The binder covers a mostly helical surface on a DUF2059 domain-containing protein from Acinetobacter. This surface is rich in methionine and other nonpolar residues, interspersed with glutamines and serines, and it includes a loop bearing a glutamate.

Target sequence: MKKLMISAALSLSMLTPMYVMAAPATDASVKELLKVTNSEQMMDQMNAQMESVFSQSIQSAQAQQGEPLNPEQIKVVDKYSKKLTTTMSKALKWSDLEPELIKIYQGSFDQADINALIEFYKTPLGKKTIEKMPIIMQQSMTVGQNAMFKIMPELTESMKGFDTELRQAATKSKGKLVAE

The binder is a 71-residue miniprotein with two helices joined by a short loop. It starts as: SKKKKERKKLIRRFLSSVIFIGTELVKSLLDFAVSSGGNPTIVAIALGTIEGIIKVVEKIAKEAKKELNKD

Modelled complex:
Amino acid sequence: MKKLMISAALSLSMLTPMYVMAAPATDASVKELLKVTNSEQMMDQMNAQMESVFSQSIQSAQAQQGEPLNPEQIKVVDKYSKKLTTTMSKALKWSDLEPELIKIYQGSFDQADINALIEFYKTPLGKKTIEKMPIIMQQSMTVGQNAMFKIMPELTESMKGFDTELRQAATKSKGKLVAE
Amino acid sequence: SKKKKERKKLIRRFLSSVIFIGTELVKSLLDFAVSSGGNPTIVAIALGTIEGIIKVVEKIAKEAKKELNKD
Repeated sequence: MKKLMISAALSLSMLTPMYVMAAPATDASVKELLKVTNSEQMMDQMNAQMESVFSQSIQSAQAQQGEPLNPEQIKVVDKYSKKLTTTMSKALKWSDLEPELIKIYQGSFDQADINALIEFYKTPLGKKTIEKMPIIMQQSMTVGQNAMFKIMPELTESMKGFDTELRQAATKSKGKLVAE
Repeated sequence: SKKKKERKKLIRRFLSSVIFIGTELVKSLLDFAVSSGGNPTIVAIALGTIEGIIKVVEKIAKEAKKELNKD
């Protein structure tokens, strides 16, 4: 009896590390999770893509305006385009985002969870998930787009006459006031 | 009247450019979010950035409309 209770007490004492195992994940472990999912590289790609699209869009917007900008106006546009692009890239800089992402992950996952996620993404299936999920997302978005495309003729037809009937209702109301 | 008409032309040109640039950024970020589908954190950041761009364009459009309605 006493030996069994002492063993049970020692077993409960050894379970204290299990209780601590529910503790928040370390910063370093969340950084590793972000690394195995290529999060920094993807953010760098996002920032570079935004800069490229912004620069191209300014040039296209100038071409669409009808009257070309003179060389001095182009210098002003270029100056402020670079200022805006620099500001946007600074706002989404990885060194500023990573601390916030670490806090977000730590708020939802304990250390055991983060370790398990890291190990999953290192497996062949984990790597395949990263590779294939973009394809699944694109095809799923196409399903939604096609659903909207199928109903567009019906929506267009059901709205015919709206402007005419709205104008007629406004005129009828004014005519009633005069007649009565 | 000529100065007021020219000011309004410049405001409309600016607004048209902002809407075009914002639209191209949103389109590009949607494509990026899809290509990042294996990383839901990056998808969420891209979607949040899209929302931010839309809100900025909406604010600029409201201010431009206010300026166009001035005497």

The first helix runs from the target's E67 loop past F54 and M50 toward M42. The binder's loop lies by target T37 and S39, and its second helix meets target M43, M46, L101 and Y105. All structures and effects of substitutions here are computed predictions, not measurements.

What happens when the starting design takes A46F in its second helix? The substitution is predicted to be very harmful. The alanine only grazes target M46, and with phenylalanine the binder cannot be placed reliably, so there are no new contacts to read. A likely explanation is that the ring needs more room than the position offers.

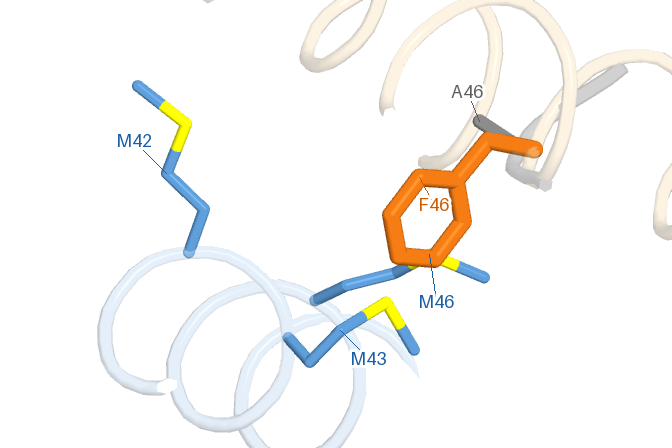
Binder substitution A46F is overlaid on the earlier design's pose, with the old side chain gray, the new one orange, and target M42, M43 and M46 blue. These views use one predicted model apiece and draw its polar contacts as dashes; only those that persist from model to model count as bonds in the text.

How does a mutant with F20K in the first helix and A46V in the second fare? This pair is predicted to be harmful. F20 lies against target S57, S60 and A61, and lysine trades that packing for a hydrogen bond to target Q64. Valine makes fuller contact with target M46 than alanine does. Losing the ring or crowding position 46 could each be responsible.

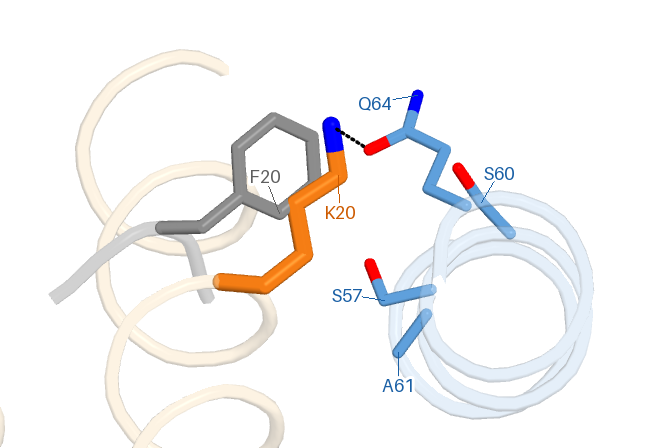
Binder substitution F20K is shown with target S57, S60, A61 and Q64.

What follows from G37Y in the loop together with T41I early in the second helix? The mutant is predicted to be strongly harmful. G37 sits lightly beside target M133, P134 and M137, while T41 rests on target L101 and hydrogen-bonds to Y105. No dependable complex emerges after the change. Isoleucine lacks the hydroxyl for that bond, and tyrosine may be too bulky for the turn, but their effects cannot be separated.

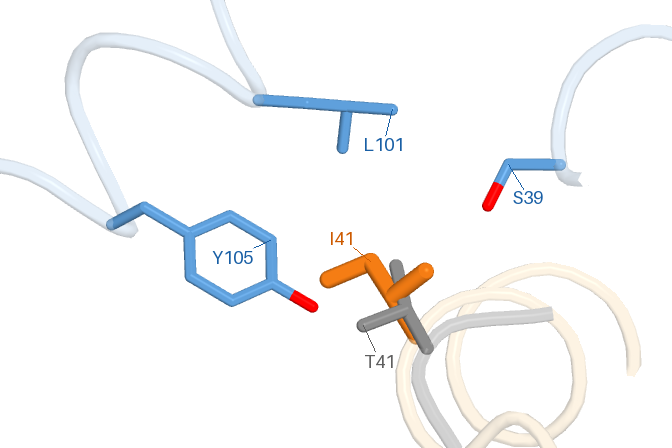
Binder substitution T41I appears beside target S39, L101 and Y105.

What do L25A and V34L, both in the first helix, do together? They are predicted to be very harmful. L25 fits against target M50, V53 and F54, which alanine scarcely reaches. Leucine at 34 keeps valine's partners, target M137, Q138 and M141. New contacts elsewhere, including binder F14 with target Y80, do not compensate. The gap at 25 is a plausible cause, though V34L may contribute.

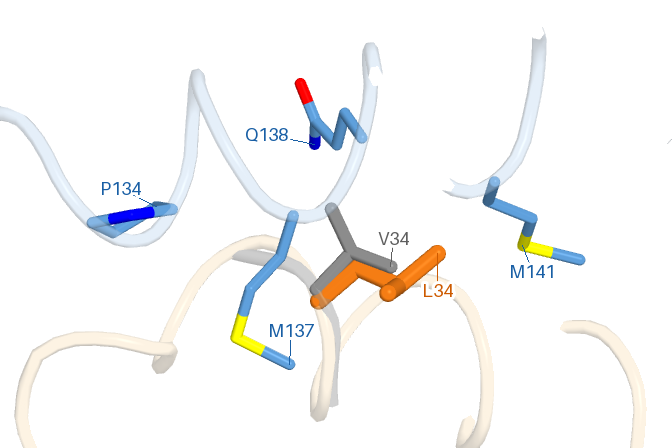
Binder substitution V34L is drawn with target P134, M137, Q138 and M141.

How does the first helix respond to F20Y with L25Q? The combination is predicted to be helpful, and it becomes the best design so far. Tyrosine preserves the ring's contacts with target S57, S60 and A61. Glutamine still lies along target M50, V53 and F54, and its amide adds a hydrogen bond to the backbone of M50. Binder L10 also gains contact with target Q73 and V77, and binder F14 with target Y80. Adding a polar bond while keeping the packing may explain the gain, but neither substitution earns the credit alone. Both carry forward.

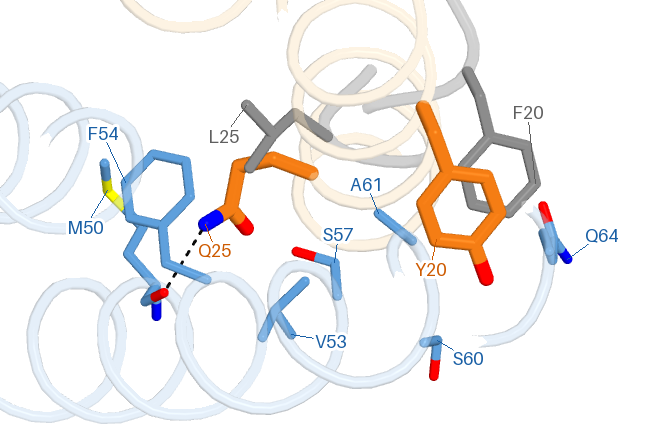
Binder substitutions L25Q and F20Y are shown with target M50, V53, F54, S57, S60, A61 and Q64.

What if this new design takes Q25V? That change is predicted to be harmful. Valine still meets target M50 and F54, but loses the packing against V53 and the backbone hydrogen bond. The contacts just gained by binder L10 and F14 also disappear. Glutamine's reach and polar tip seem to suit this position better than a short, branched side chain.

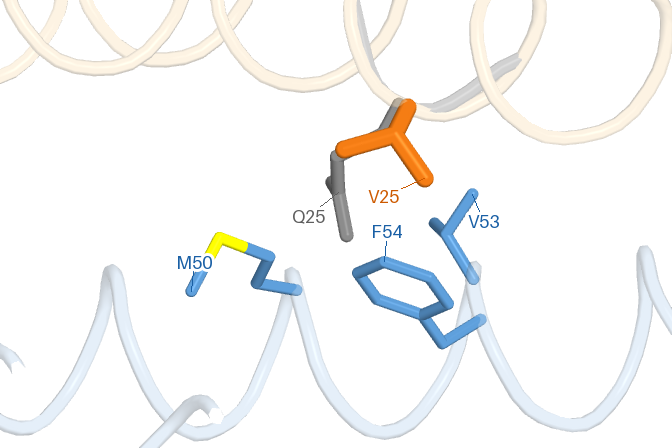
Binder substitution Q25V appears with target M50, V53 and F54.

How does T49Y, in the second helix, compare with the best design so far? It is predicted to be highly harmful. Threonine sits among target M46, M50 and L92, whereas tyrosine keeps M50 and L92 but loses M46. Binder L10 and F14 lose their packing as well, suggesting that the large ring shifts how the whole binder sits.

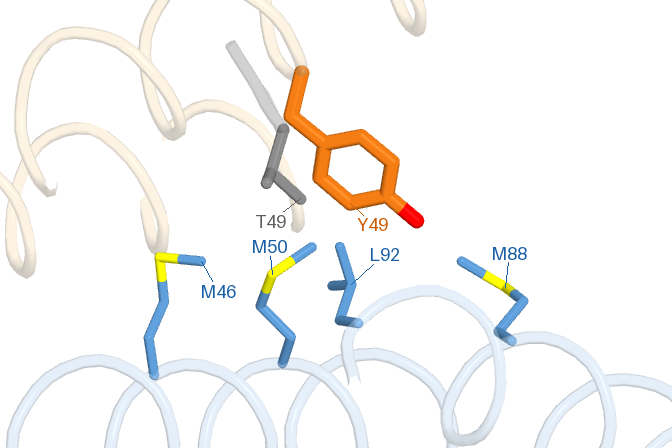
Binder substitution T49Y is drawn among target M46, M50, M88 and L92.

What comes of combining Y20F and V34G in the first helix? Together they are predicted to be very harmful. Phenylalanine retains target S57, S60 and A61 and also reaches Q64. Glycine, having no side chain, gives up valine's close fit against target M137, Q138 and M141, and binder L10 loses target V77. The missing valine looks the likelier cause, although this mutant does not isolate it.

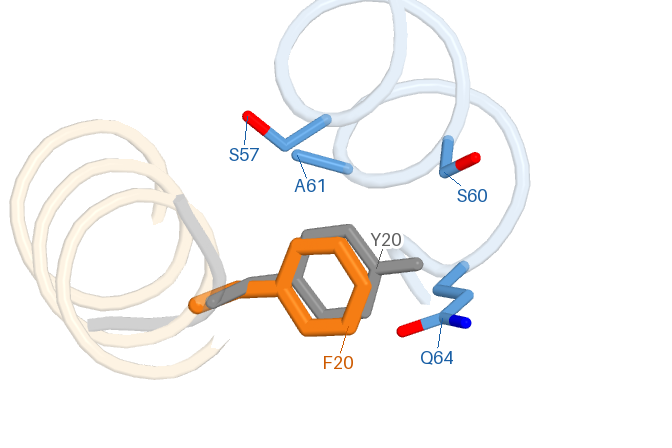
Binder substitution Y20F is shown beside target S57, S60, A61 and Q64.

What is the effect of I42H, near the start of the second helix? Histidine here is predicted to be severely harmful. I42 nestles against target S39, M42 and M43, and the mutant has no trustworthy bound arrangement. A flat, polar ring probably matches the flexible, nonpolar methionines less well than isoleucine does.

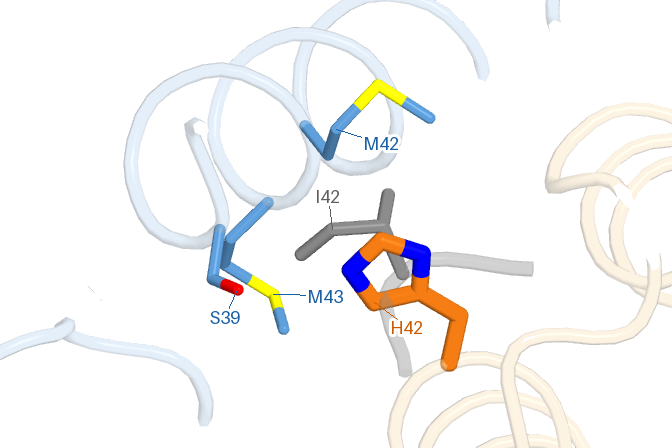
Binder substitution I42H appears with target S39, M42 and M43.

How does S28R, in the first helix, turn out? It is predicted to be very harmful. S28 hydrogen-bonds to target Q49 through both its backbone and its side chain, and lies against target V53. With arginine, the binder's placement becomes uncertain. The backbone bond implies that the helices approach closely here, perhaps too closely for a long, charged side chain.

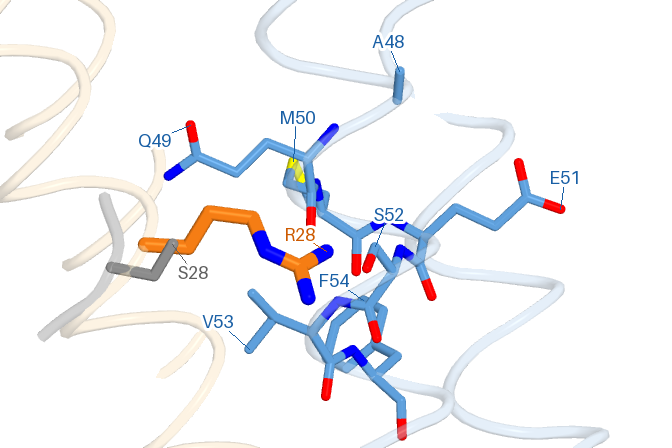
Binder substitution S28R is overlaid on the earlier design's pose, beside target A48 through F54.

What does I42E do in the second helix? Glutamate is predicted to be strongly harmful. Isoleucine's contacts with target S39, M42 and M43 give way to a complex too uncertain to interpret. Burying a charge among methionines is generally costly, and taken with I42H, this suggests a need for a nonpolar side chain.

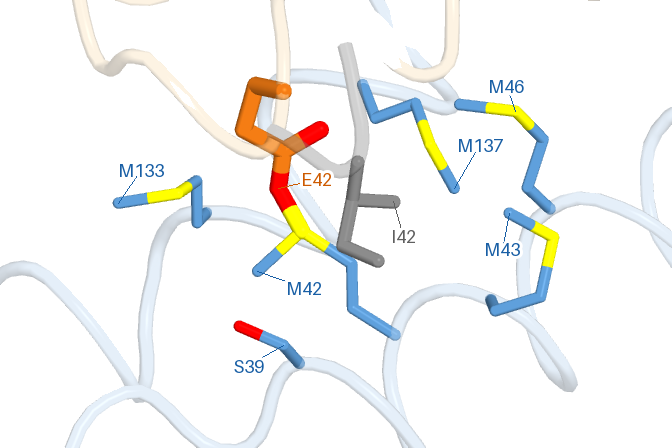
Binder substitution I42E is drawn with target S39, M42, M43, M46, M133 and M137.

What about S17A, in the first helix? This mutant is predicted to be harmful. In the best design so far, serine only skims target A61, Q62, Q65, V77 and S81. Alanine brushes A61 alone, and binder L10 loses target V77. Such faint contacts explain little, though the serine's hydrogen bond to target Q65 in the starting design hints that its hydroxyl is useful.

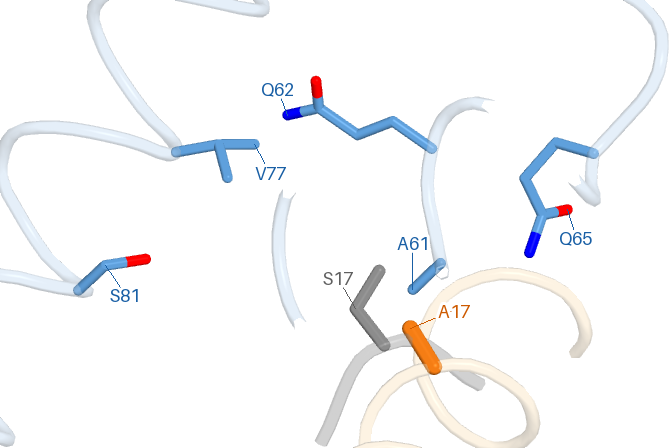
Binder substitution S17A is shown with target A61, Q62, Q65, V77 and S81.

Does S36K, at the end of the first helix, change the picture? It is predicted to be harmless, with no clear gain, and is not kept. Serine hardly reaches target M42, while lysine lies against it and hydrogen-bonds to target Q45. The backbone of binder R13 also gains a bond to target Q65. However, binder L10, F14 and V18 lose target V77, Y80 and L84, respectively, so the gains and losses may cancel.

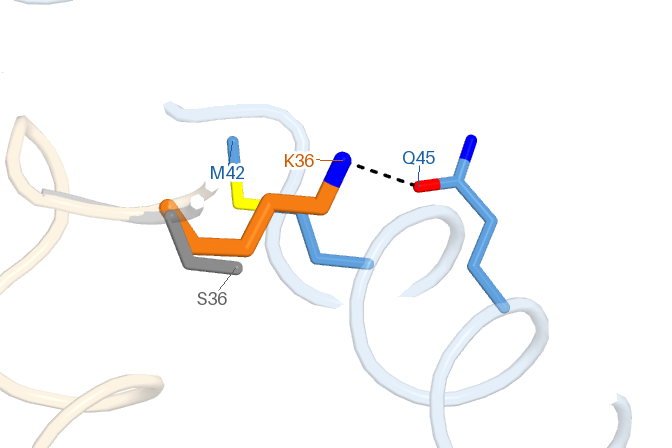
Binder substitution S36K appears beside target M42 and Q45.

What happens when the first helix takes both Y20I and F32I? The pair is predicted to be very harmful. Position 20 loses target S57 and S60, keeping A61 and adding Q64. Position 32 loses target Q45 while keeping M46 and Q49. Among other shifts, the backbone bond from binder S28 to target Q49 disappears. Broad rings may cover this helical surface better than isoleucines, though the share of each substitution is unknown.

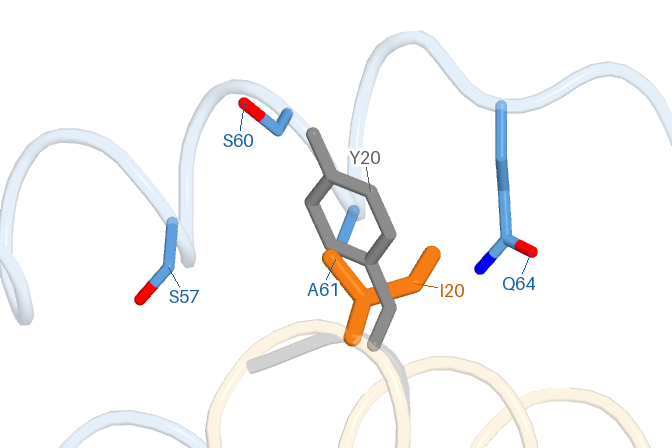
Binder substitution Y20I is drawn with target S57, S60, A61 and Q64.

How does R13H, where the first helix faces the target's loop, fare? It is predicted to be helpful, and joins F20Y and L25Q in the best design so far. Arginine hydrogen-bonds to target Q62, Q65 and the backbone of E67, and rests against Q65 and L69. Histidine gives up the Q62 bond, keeps the rest and adds packing against target E67. Elsewhere, binder V56 gains target M88 while binder L10 loses target V77. The compact ring may fit the loop more snugly while still supplying hydrogen bonds.

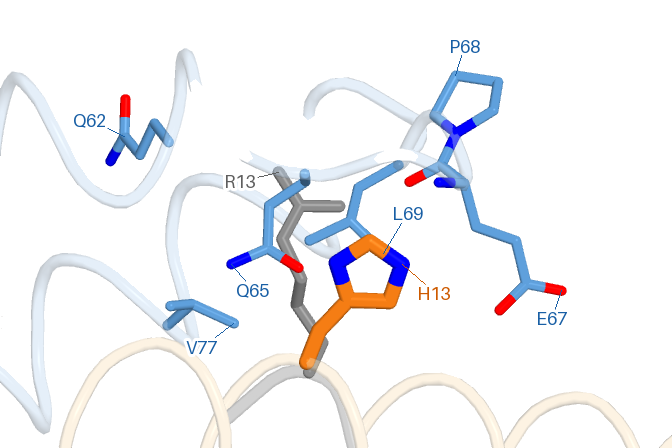
Binder substitution R13H is shown with target Q62, Q65, E67, P68, L69 and V77.

What results from adding R12Y in the first helix and A46R in the second? This mutant is predicted to be highly harmful. R12 has no consistent target partner, whereas A46 now sits against target M46. The mutant yields no reliable placement. Crowding at binder position 46 would agree with both earlier substitutions there, but an effect of R12Y cannot be excluded.

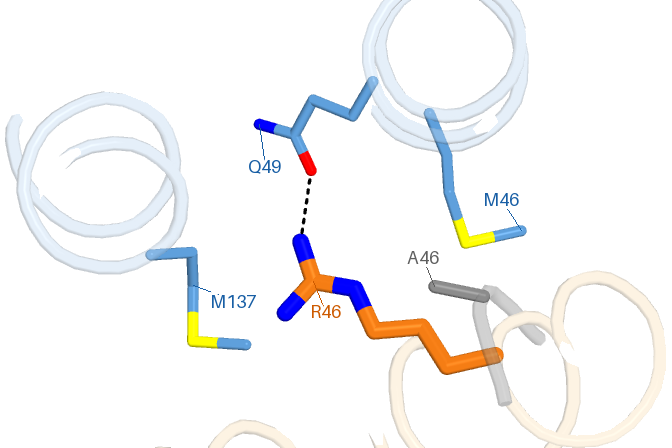
Binder substitution A46R appears with target M46, Q49 and M137.

How do E24K in the first helix and V56I in the second affect the design? They are predicted to be harmless, leaving it about level, and neither carries forward. Lysine lies against target S57 as glutamate does, and isoleucine meets target M88 as valine does. Binder K9 gains target L69. The tolerated charge reversal suggests that position 24 works mainly through the carbon portion of its side chain.

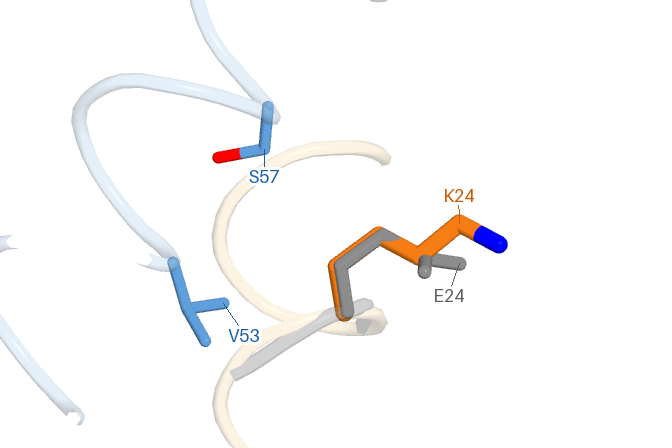
Binder substitution E24K is drawn beside target V53 and S57.

What does I53Y, in the second helix, bring? The substitution is predicted to be harmful. Isoleucine only grazes target M88, while tyrosine presses against target M50 and M88, and binder K9 gains target L69. These added contacts do not explain the decline. One possibility is that the bulky ring or its hydroxyl sits poorly between the methionines.

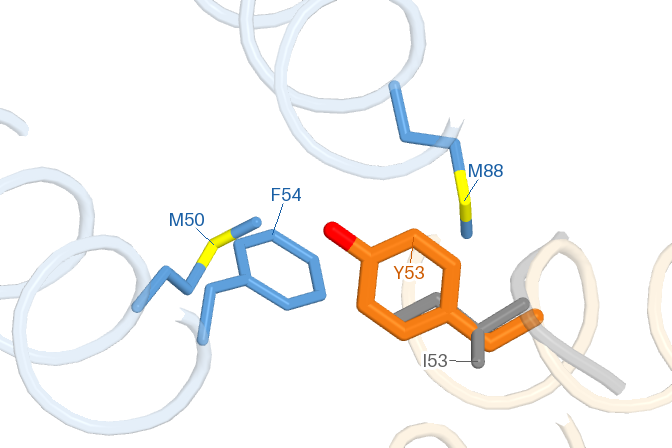
Binder substitution I53Y is shown with target M50, F54 and M88.

The best design overall carries R13H, F20Y and L25Q. It is predicted to improve on the start, and its interface is modelled with confidence. Its sequence is: SKKKKERKKLIRHFLSSVIYIGTEQVKSLLDFAVSSGGNPTIVAIALGTIEGIIKVVEKIAKEAKKELNKD

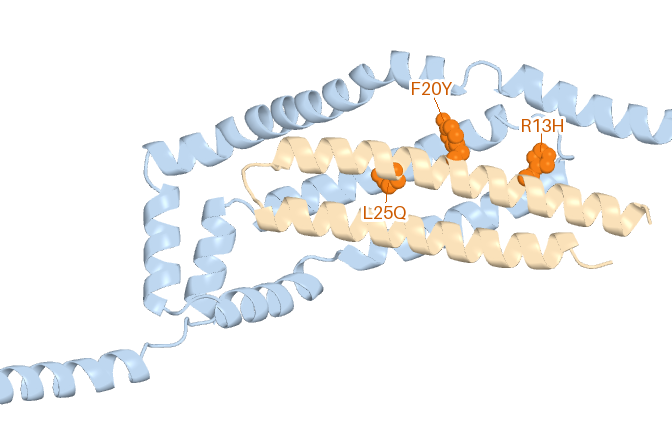
The whole final complex shows the target in pale blue and the binder in pale orange, with binder H13, Y20 and Q25 as orange spheres.

Against this target, the predictions favor a closely fitted nonpolar interface supported by well-placed hydrogen bonds. On the binder's first helix, I21, L29 and F32 cover the target helix from M42 to I58, and V34 meets the patch around target M137. The preferred design has histidine at 13 for the target's loop, an aromatic ring at 20, and glutamine at 25 to pack while bonding to the target backbone, although Y20 and Q25 show their gain only as a pair. Serine is favored at 17 and 28. From the loop onward, binder N39 and T41 supply hydrogen bonds, position 42 calls for a nonpolar side chain such as isoleucine, and positions 46 and 49 suit small ones such as alanine and threonine.

The predictions disfavor bulky side chains at binder positions 28, 46 and 49, tyrosine at 53, and polar or charged residues at 42. Shortening the side chain at 25 also fares poorly. Paired substitutions warn, less directly, against removing the rings at 20 and 32, emptying position 34, or altering G37 and T41. Positions 24, 36 and 56 tolerate the changes tried, and an added contact alone is no guarantee of better predicted binding.